Mutating a minibinder against a dinitrogenase iron-molybdenum cofactor biosynthesis domain-containing protein

Target sequence: MKKRILVPIEEPRGMESRIFEHFGRTPYFALLELGEGGEILRIEFPPNEGGHSGGFTHDWVLKLSPEIVLVRGMGPRGLGRLKSAGISVFQTDDETLKDAVAAFVQGRLRELAVPCHTENGHDCHRNRG

Starting binder, 92 residues: SLRRKAMRLKIRDPDIKDPELRAMLRAIVDKAKNGELPPGIEVSVEYDEYGNMLVEIVFLDNPDKEYDSEDLDEDELWNLFRYILDKYGIKV

All structures and binding effects described here are predicted by computation, not measured.

Mutant 1. The starting binder, our first parent, receives L72F+W78Y+N79E. Its loop residue L72 rests on target F56. In helix 2, W78 lies against target R25, while N79 hydrogen-bonds to the backbone of target G24 and T57 and touches G51 and F56. Here the mutations sharply lower predicted binding. No reliable bound structure emerges, so the loss cannot be traced to any one of them.

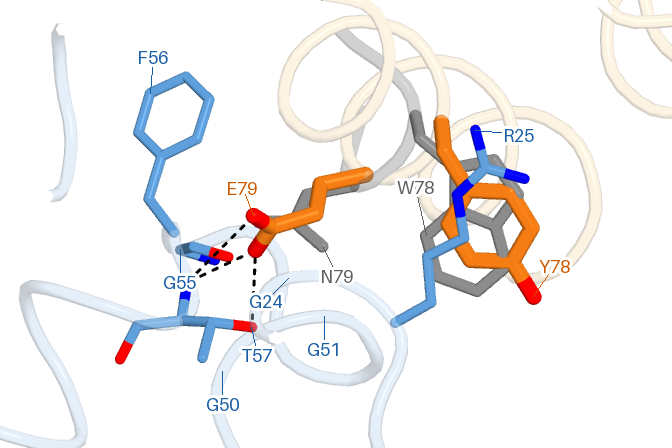
N79E and W78Y near target G24, R25, F56 and T57, with old side chains in gray, new ones in orange and target residues in blue. Each close-up shows one of several predicted models, with close polar atoms joined by dashes; the text counts only contacts that most of the models share.

Mutant 2. W78Y+N79Q again alters the binder's contacts with target R25 and the G24 and T57 backbone. The likely effect is that binding gets much weaker. The model cannot place the binder with confidence. Tyrosine may cover the arginine less well than tryptophan, or the longer glutamine may misplace its amide.

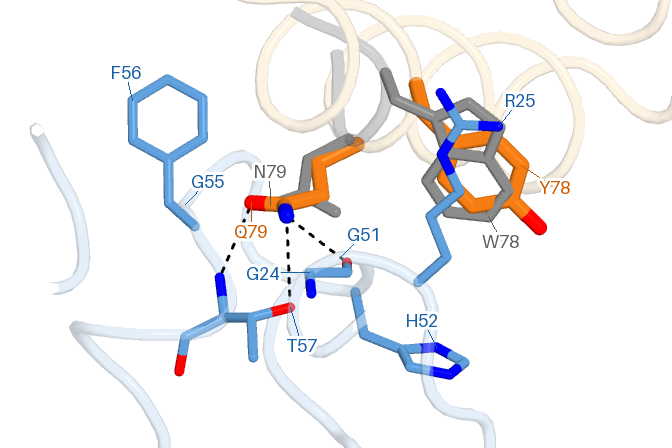
N79Q and W78Y beside target G24, R25, F56 and T57.

Mutant 3. Next comes Y67A+E74D. Binder Y67, on strand 4, leans on target F56, and E74, in helix 2, grazes target R25. The predicted outcome for binding is a decline. A67 makes no lasting contact, and D74 still grazes R25. Binder D75 now lies against R25, but E76 leaves target H58, and N79 loses F56 and its bond to the T57 backbone. Removing an aromatic neighbor of F56 plausibly loosens this whole patch.

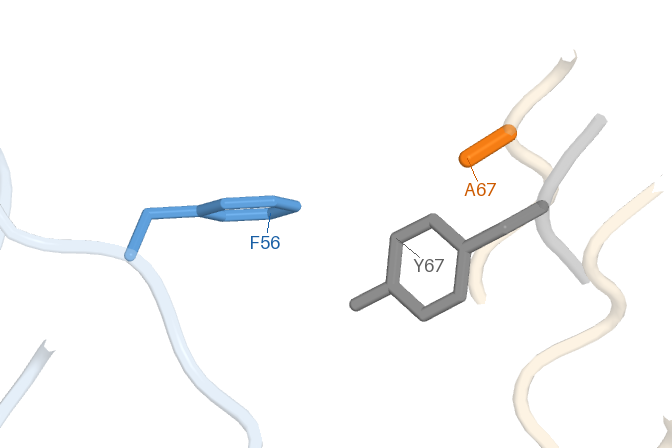
Y67A next to target F56.

Mutant 4. In E20R+L21M+L80V, the binder's helix 1 gives up E20, which forms a salt bridge with target R25, and L21, which brushes it. Helix 2 gives up L80, a neighbor of target F56. Here predicted binding falls steeply, and no dependable complex is found. Arginine at 20 would face a like charge, and valine may be too short to reach F56.

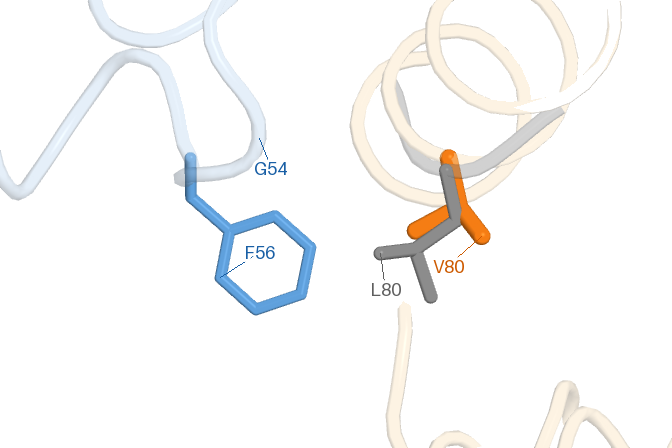
L80V with target G54 and F56.

Mutant 5. E20K+Y67E+D71N changes the binder's salt bridge to target R25, its ring against target F56, and loop residue D71, whose backbone hydrogen-bonds to target R77. Binding is expected to get far weaker. The binder's placement is uncertain, but lysine could repel R25, and glutamate is a poor substitute for a ring beside phenylalanine.

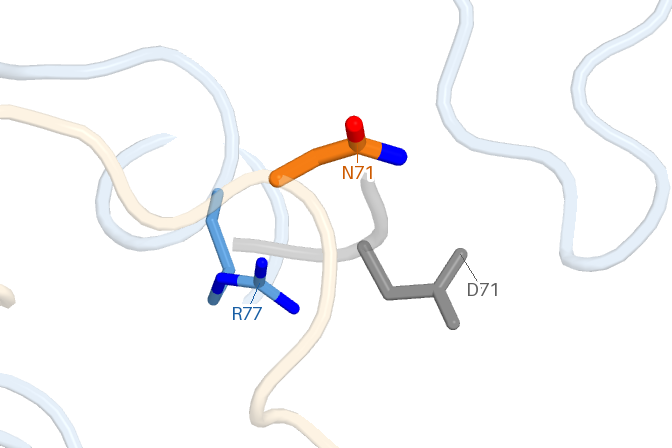
D71N beside target R77.

Mutant 6. The mutations are D71S+D75Y+E76T. Besides D71's backbone bond to target R77, they involve two helix 2 acids: D75 sits against target G24 and pairs with R25, and E76 lies on target F56 and H58. The computed outcome is a large decline in binding, with no trustworthy structure to inspect. Three negative charges disappear near two target arginines, and tyrosine may be too bulky beside G24.

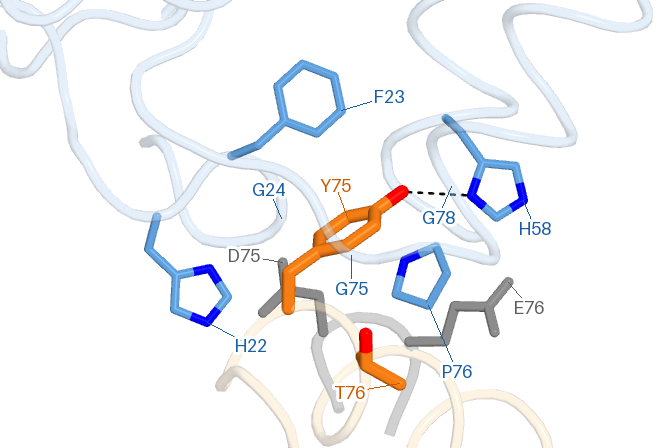
D75Y and E76T near target F23, G24, H58 and P76.

Mutant 7. E20L+L21A+N79Q revisits the binder's helix 1 contacts with target R25 and the asparagine bonded to target G24 and T57. Here the mutations lower predicted binding. L20 only skims R25, and A21 has no stable contact. Q79 touches F56 and hydrogen-bonds to T57, side chain and backbone, but loses G24 and G51, while binder E76 slips off target H58. The extra bond to T57 apparently does not repay these losses.

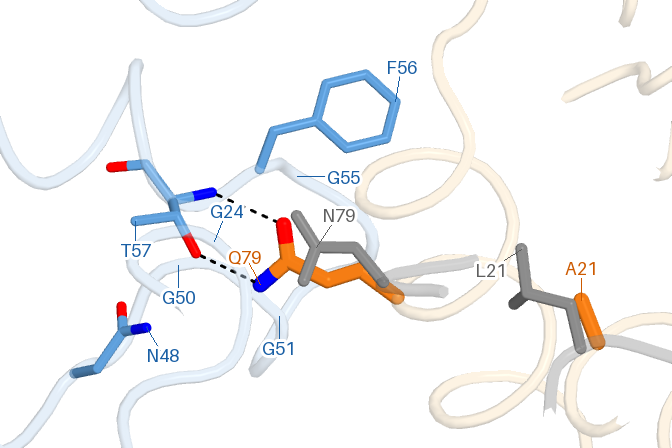
N79Q and L21A, with target G24, G51, F56 and T57.

Mutant 8. E20R+N79Q replaces the binder's acid at target R25 and its asparagine at target G24 and T57. The likely effect is much weaker binding, and no convincing complex is modelled. Since mutant 7 still docks with Q79, repulsion between binder R20 and target R25 is a reasonable suspect.

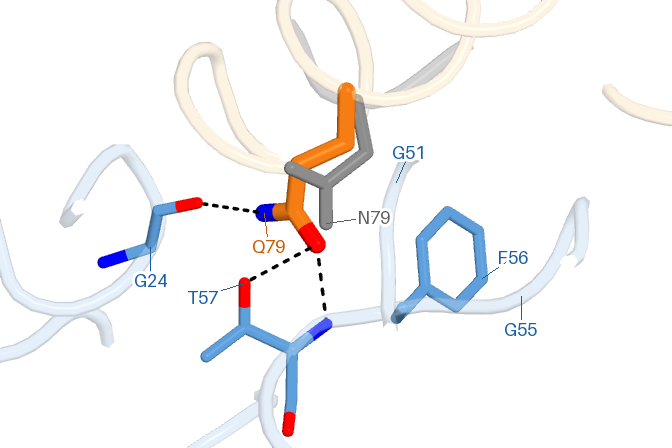
N79Q among target G24, G51, F56 and T57.

Mutant 9. Now the changes are N62E+N79E. Binder N62 is a loop residue with no regular target contact, and N79 bonds to the target backbone at G24 and T57. The predicted outcome for binding is an improvement, and this mutant becomes the parent. E62 brushes target S53. E79 fits against target G24, F56 and T57, hydrogen-bonding to both the backbone and side chain of T57. Binder E76 gains a hydrogen bond to target H58 and contact with R77, though binder Y83 leaves target G54. A carboxylate is a good acceptor for backbone NH and hydroxyl groups, which may explain the gain, although E62 could contribute. Mutant 1 also carries E79, so its loss probably involves L72F or W78Y.

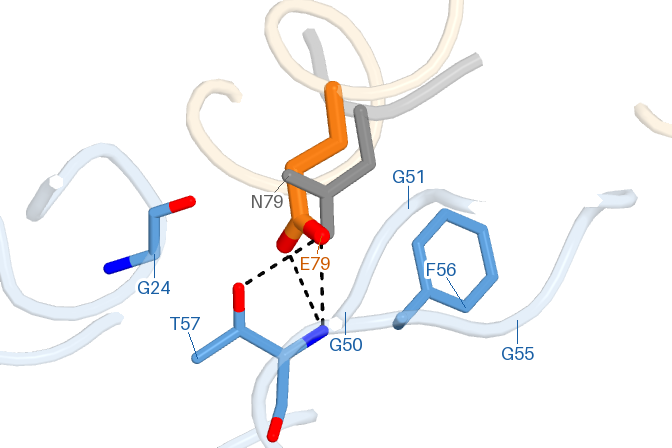
N79E with target G24, G51, F56 and T57.

Mutant 10. The new parent receives D18N+W78F+E79A. Its loop residue D18 forms a salt bridge with target R25, W78 covers that arginine, and E79 bonds to target T57. Here predicted binding drops greatly, and the binder finds no clear placement. Losing a charge, part of an aromatic surface and a hydrogen-bonding side chain probably weakens both sites.

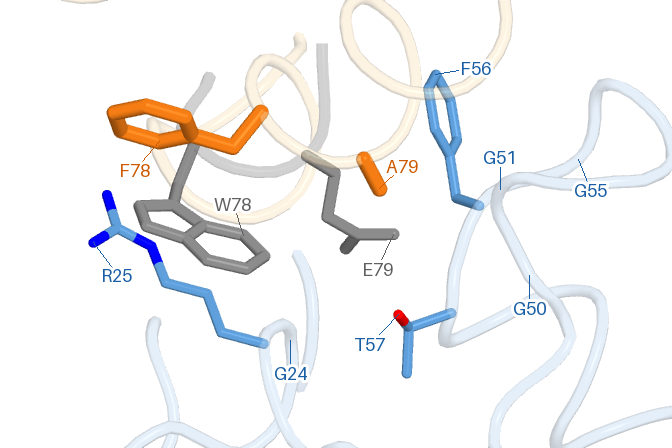
E79A and W78F near target G24, R25, F56 and T57.

Mutant 11. Consider E20W+E62R+Y67N. In the parent, E20 pairs with target R25, E62 grazes target S53, and Y67 lies on target F56 and bonds to the G54 backbone. Binding is expected to get much weaker. W20 holds no contact, R62 bonds to the G54 backbone, and the backbone of N67 bonds to target R77. Binder L72 also meets R77, while D71 and D73 lose their contacts there. This rearrangement seems a poor trade for a salt bridge and an aromatic contact.

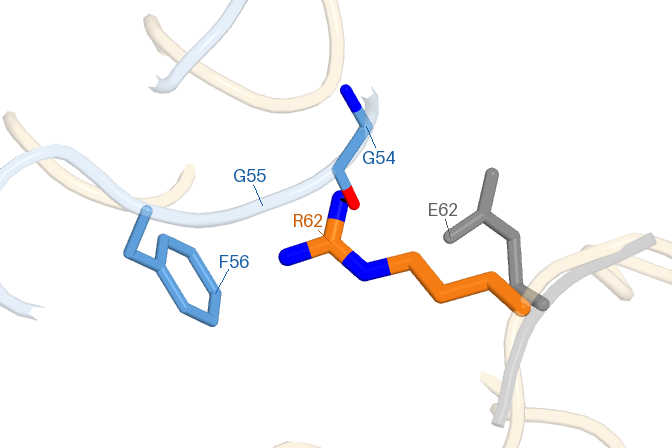
E62R near target G54, G55 and F56, with the old binder laid onto the new pose.

Mutant 12. R12P+D61G changes two binder loop residues, neither in sustained contact with the target. The predicted outcome is a steep decline in binding. The new residues also stay clear of the target, yet binder D75 loses its hydrogen bond to the backbone of target G24. The contacts explain little here, although proline and glycine can both alter a loop's shape.

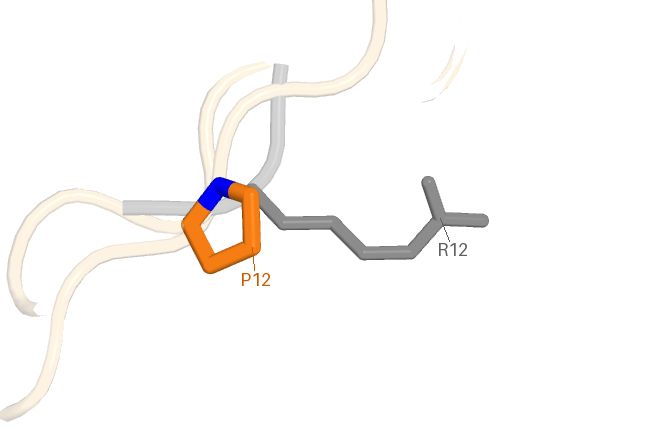
R12P, with no target residue close enough to be drawn.

Mutant 13. In D18E+E46S+F59V, binder D18 pairs with target R25, while E46 and F59, on strands 2 and 3, have no persistent target contact. Here the mutations raise predicted binding, giving a new parent. E18 keeps the salt bridge, and S46 and V59 remain off the interface. The longer acid may reach R25 more comfortably, or the strand changes may act through the fold; the contacts do not tell us which.

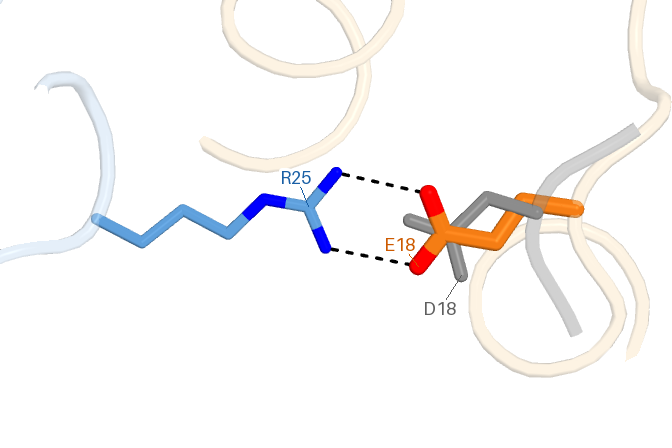
D18E facing target R25.

Mutant 14. D75E+L80Y enlarges two residues in the binder's helix 2. D75 nestles against target G24, bonds to its backbone and pairs with R25, and L80 touches target F56. The likely effect is that binding gets far weaker. No reliable complex results. The charge at 75 is preserved, so a poor fit at one or both positions is a plausible cause.

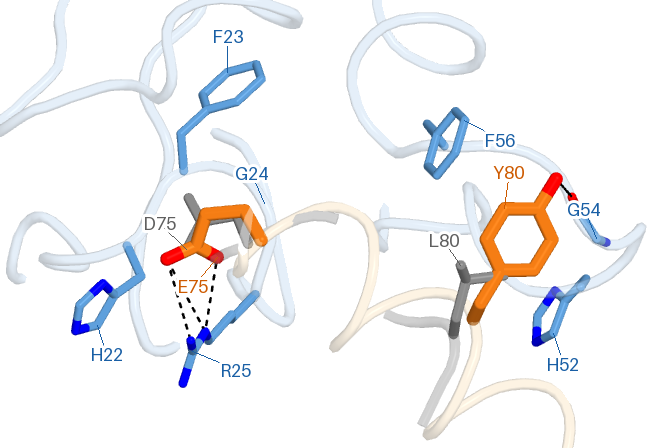
D75E and L80Y near target G24, R25 and F56.

Mutant 15. E74D+E79K alters the binder acid that skims target R25 and the one bonded to target T57. The computed outcome for binding is a large decline. D74 still skims R25. K79 keeps F56 but leaves G24 and T57, bonding instead to target N48 and the G55 backbone. Binder E76 trades its salt bridge with target R77 for one with R81, and binder D75 and Y83 pick up packing against target R25 and G51, respectively. Lysine cannot accept hydrogen bonds as glutamate does, which probably shifts the helix, though E74D may share the blame.

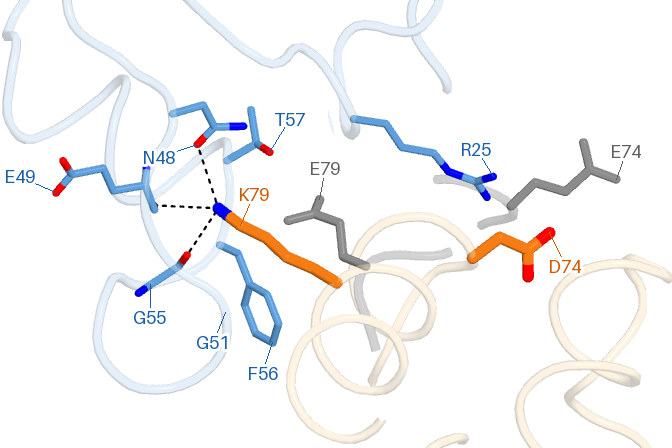
E79K and E74D with target R25, N48, G55, F56 and T57.

Mutant 16. The mutations are R12P+D15N+E74P. Binder loop residues R12 and D15 make no regular target contact, and E74 lightly touches target R25. Here predicted binding rises, and the mutant becomes the parent. P12 and N15 stay off the interface, P74 still grazes R25, and binder D73 gains a hydrogen bond to the backbone of target G78. Proline often suits the start of a helix and may steady neighboring D73, though its effect is not isolated. P12 is tolerated here, which casts suspicion on D61G in mutant 12.

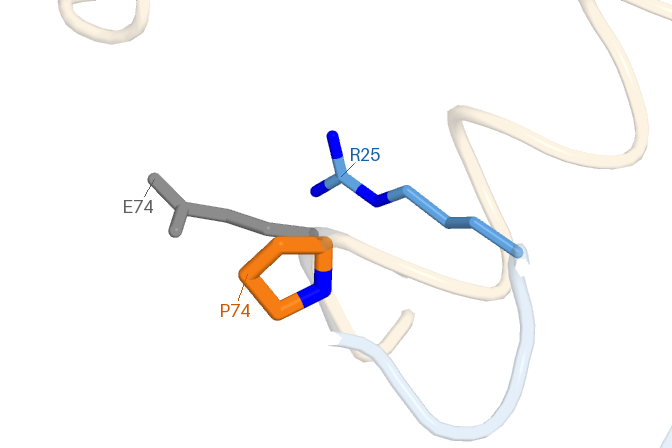
E74P beside target R25.

The best design overall is mutant 16, which is predicted to bind far better than the start, with a confidently modelled interface. It carries N62E+N79E, D18E+E46S+F59V and R12P+D15N+E74P.

Final binder: SLRRKAMRLKIPDPNIKEPELRAMLRAIVDKAKNGELPPGIEVSVSYDEYGNMLVEIVVLDEPDKEYDSEDLDPDELWELFRYILDKYGIKV

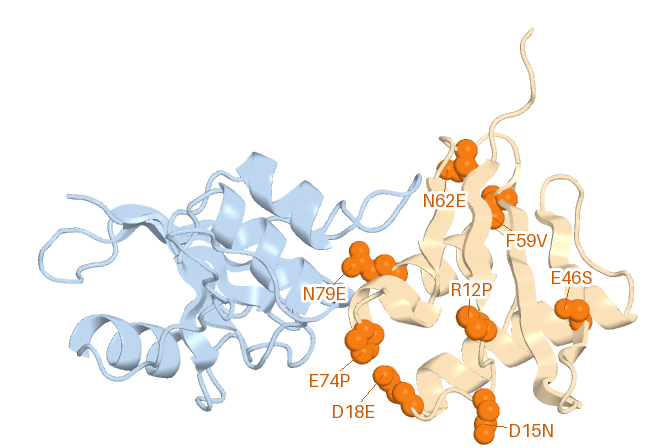
The whole final complex, with the target pale blue, the binder pale orange and side chains that differ from the start as orange spheres.

What does this target want? Every mutant combines mutations, so preferences at single positions are inferences. Around target R25, the predictions favor acids at binder positions 18, 20 and 75, with tryptophan at 78. Glutamate serves at 18, whereas the short aspartate is favored at 75, where it also bonds to the target's G24 backbone. At binder position 79, they favor glutamate accepting hydrogen bonds from target T57.

Target F56 is best accompanied by the ring of binder Y67 and the medium-sized hydrophobic L80, with binder Y83 nearby against target H52 and S53. Binder E76 links target H58 and R77, and binder D73 bonds to the target backbone at R77 and G78, perhaps helped by proline at 74.

The predictions argue against positive charge at binder positions 20 and 79, removing the acid at 20 or the ring at 67, shrinking W78, and resizing D75 or L80. Loop changes away from the interface also deserve care, since they can move predicted binding without touching the target.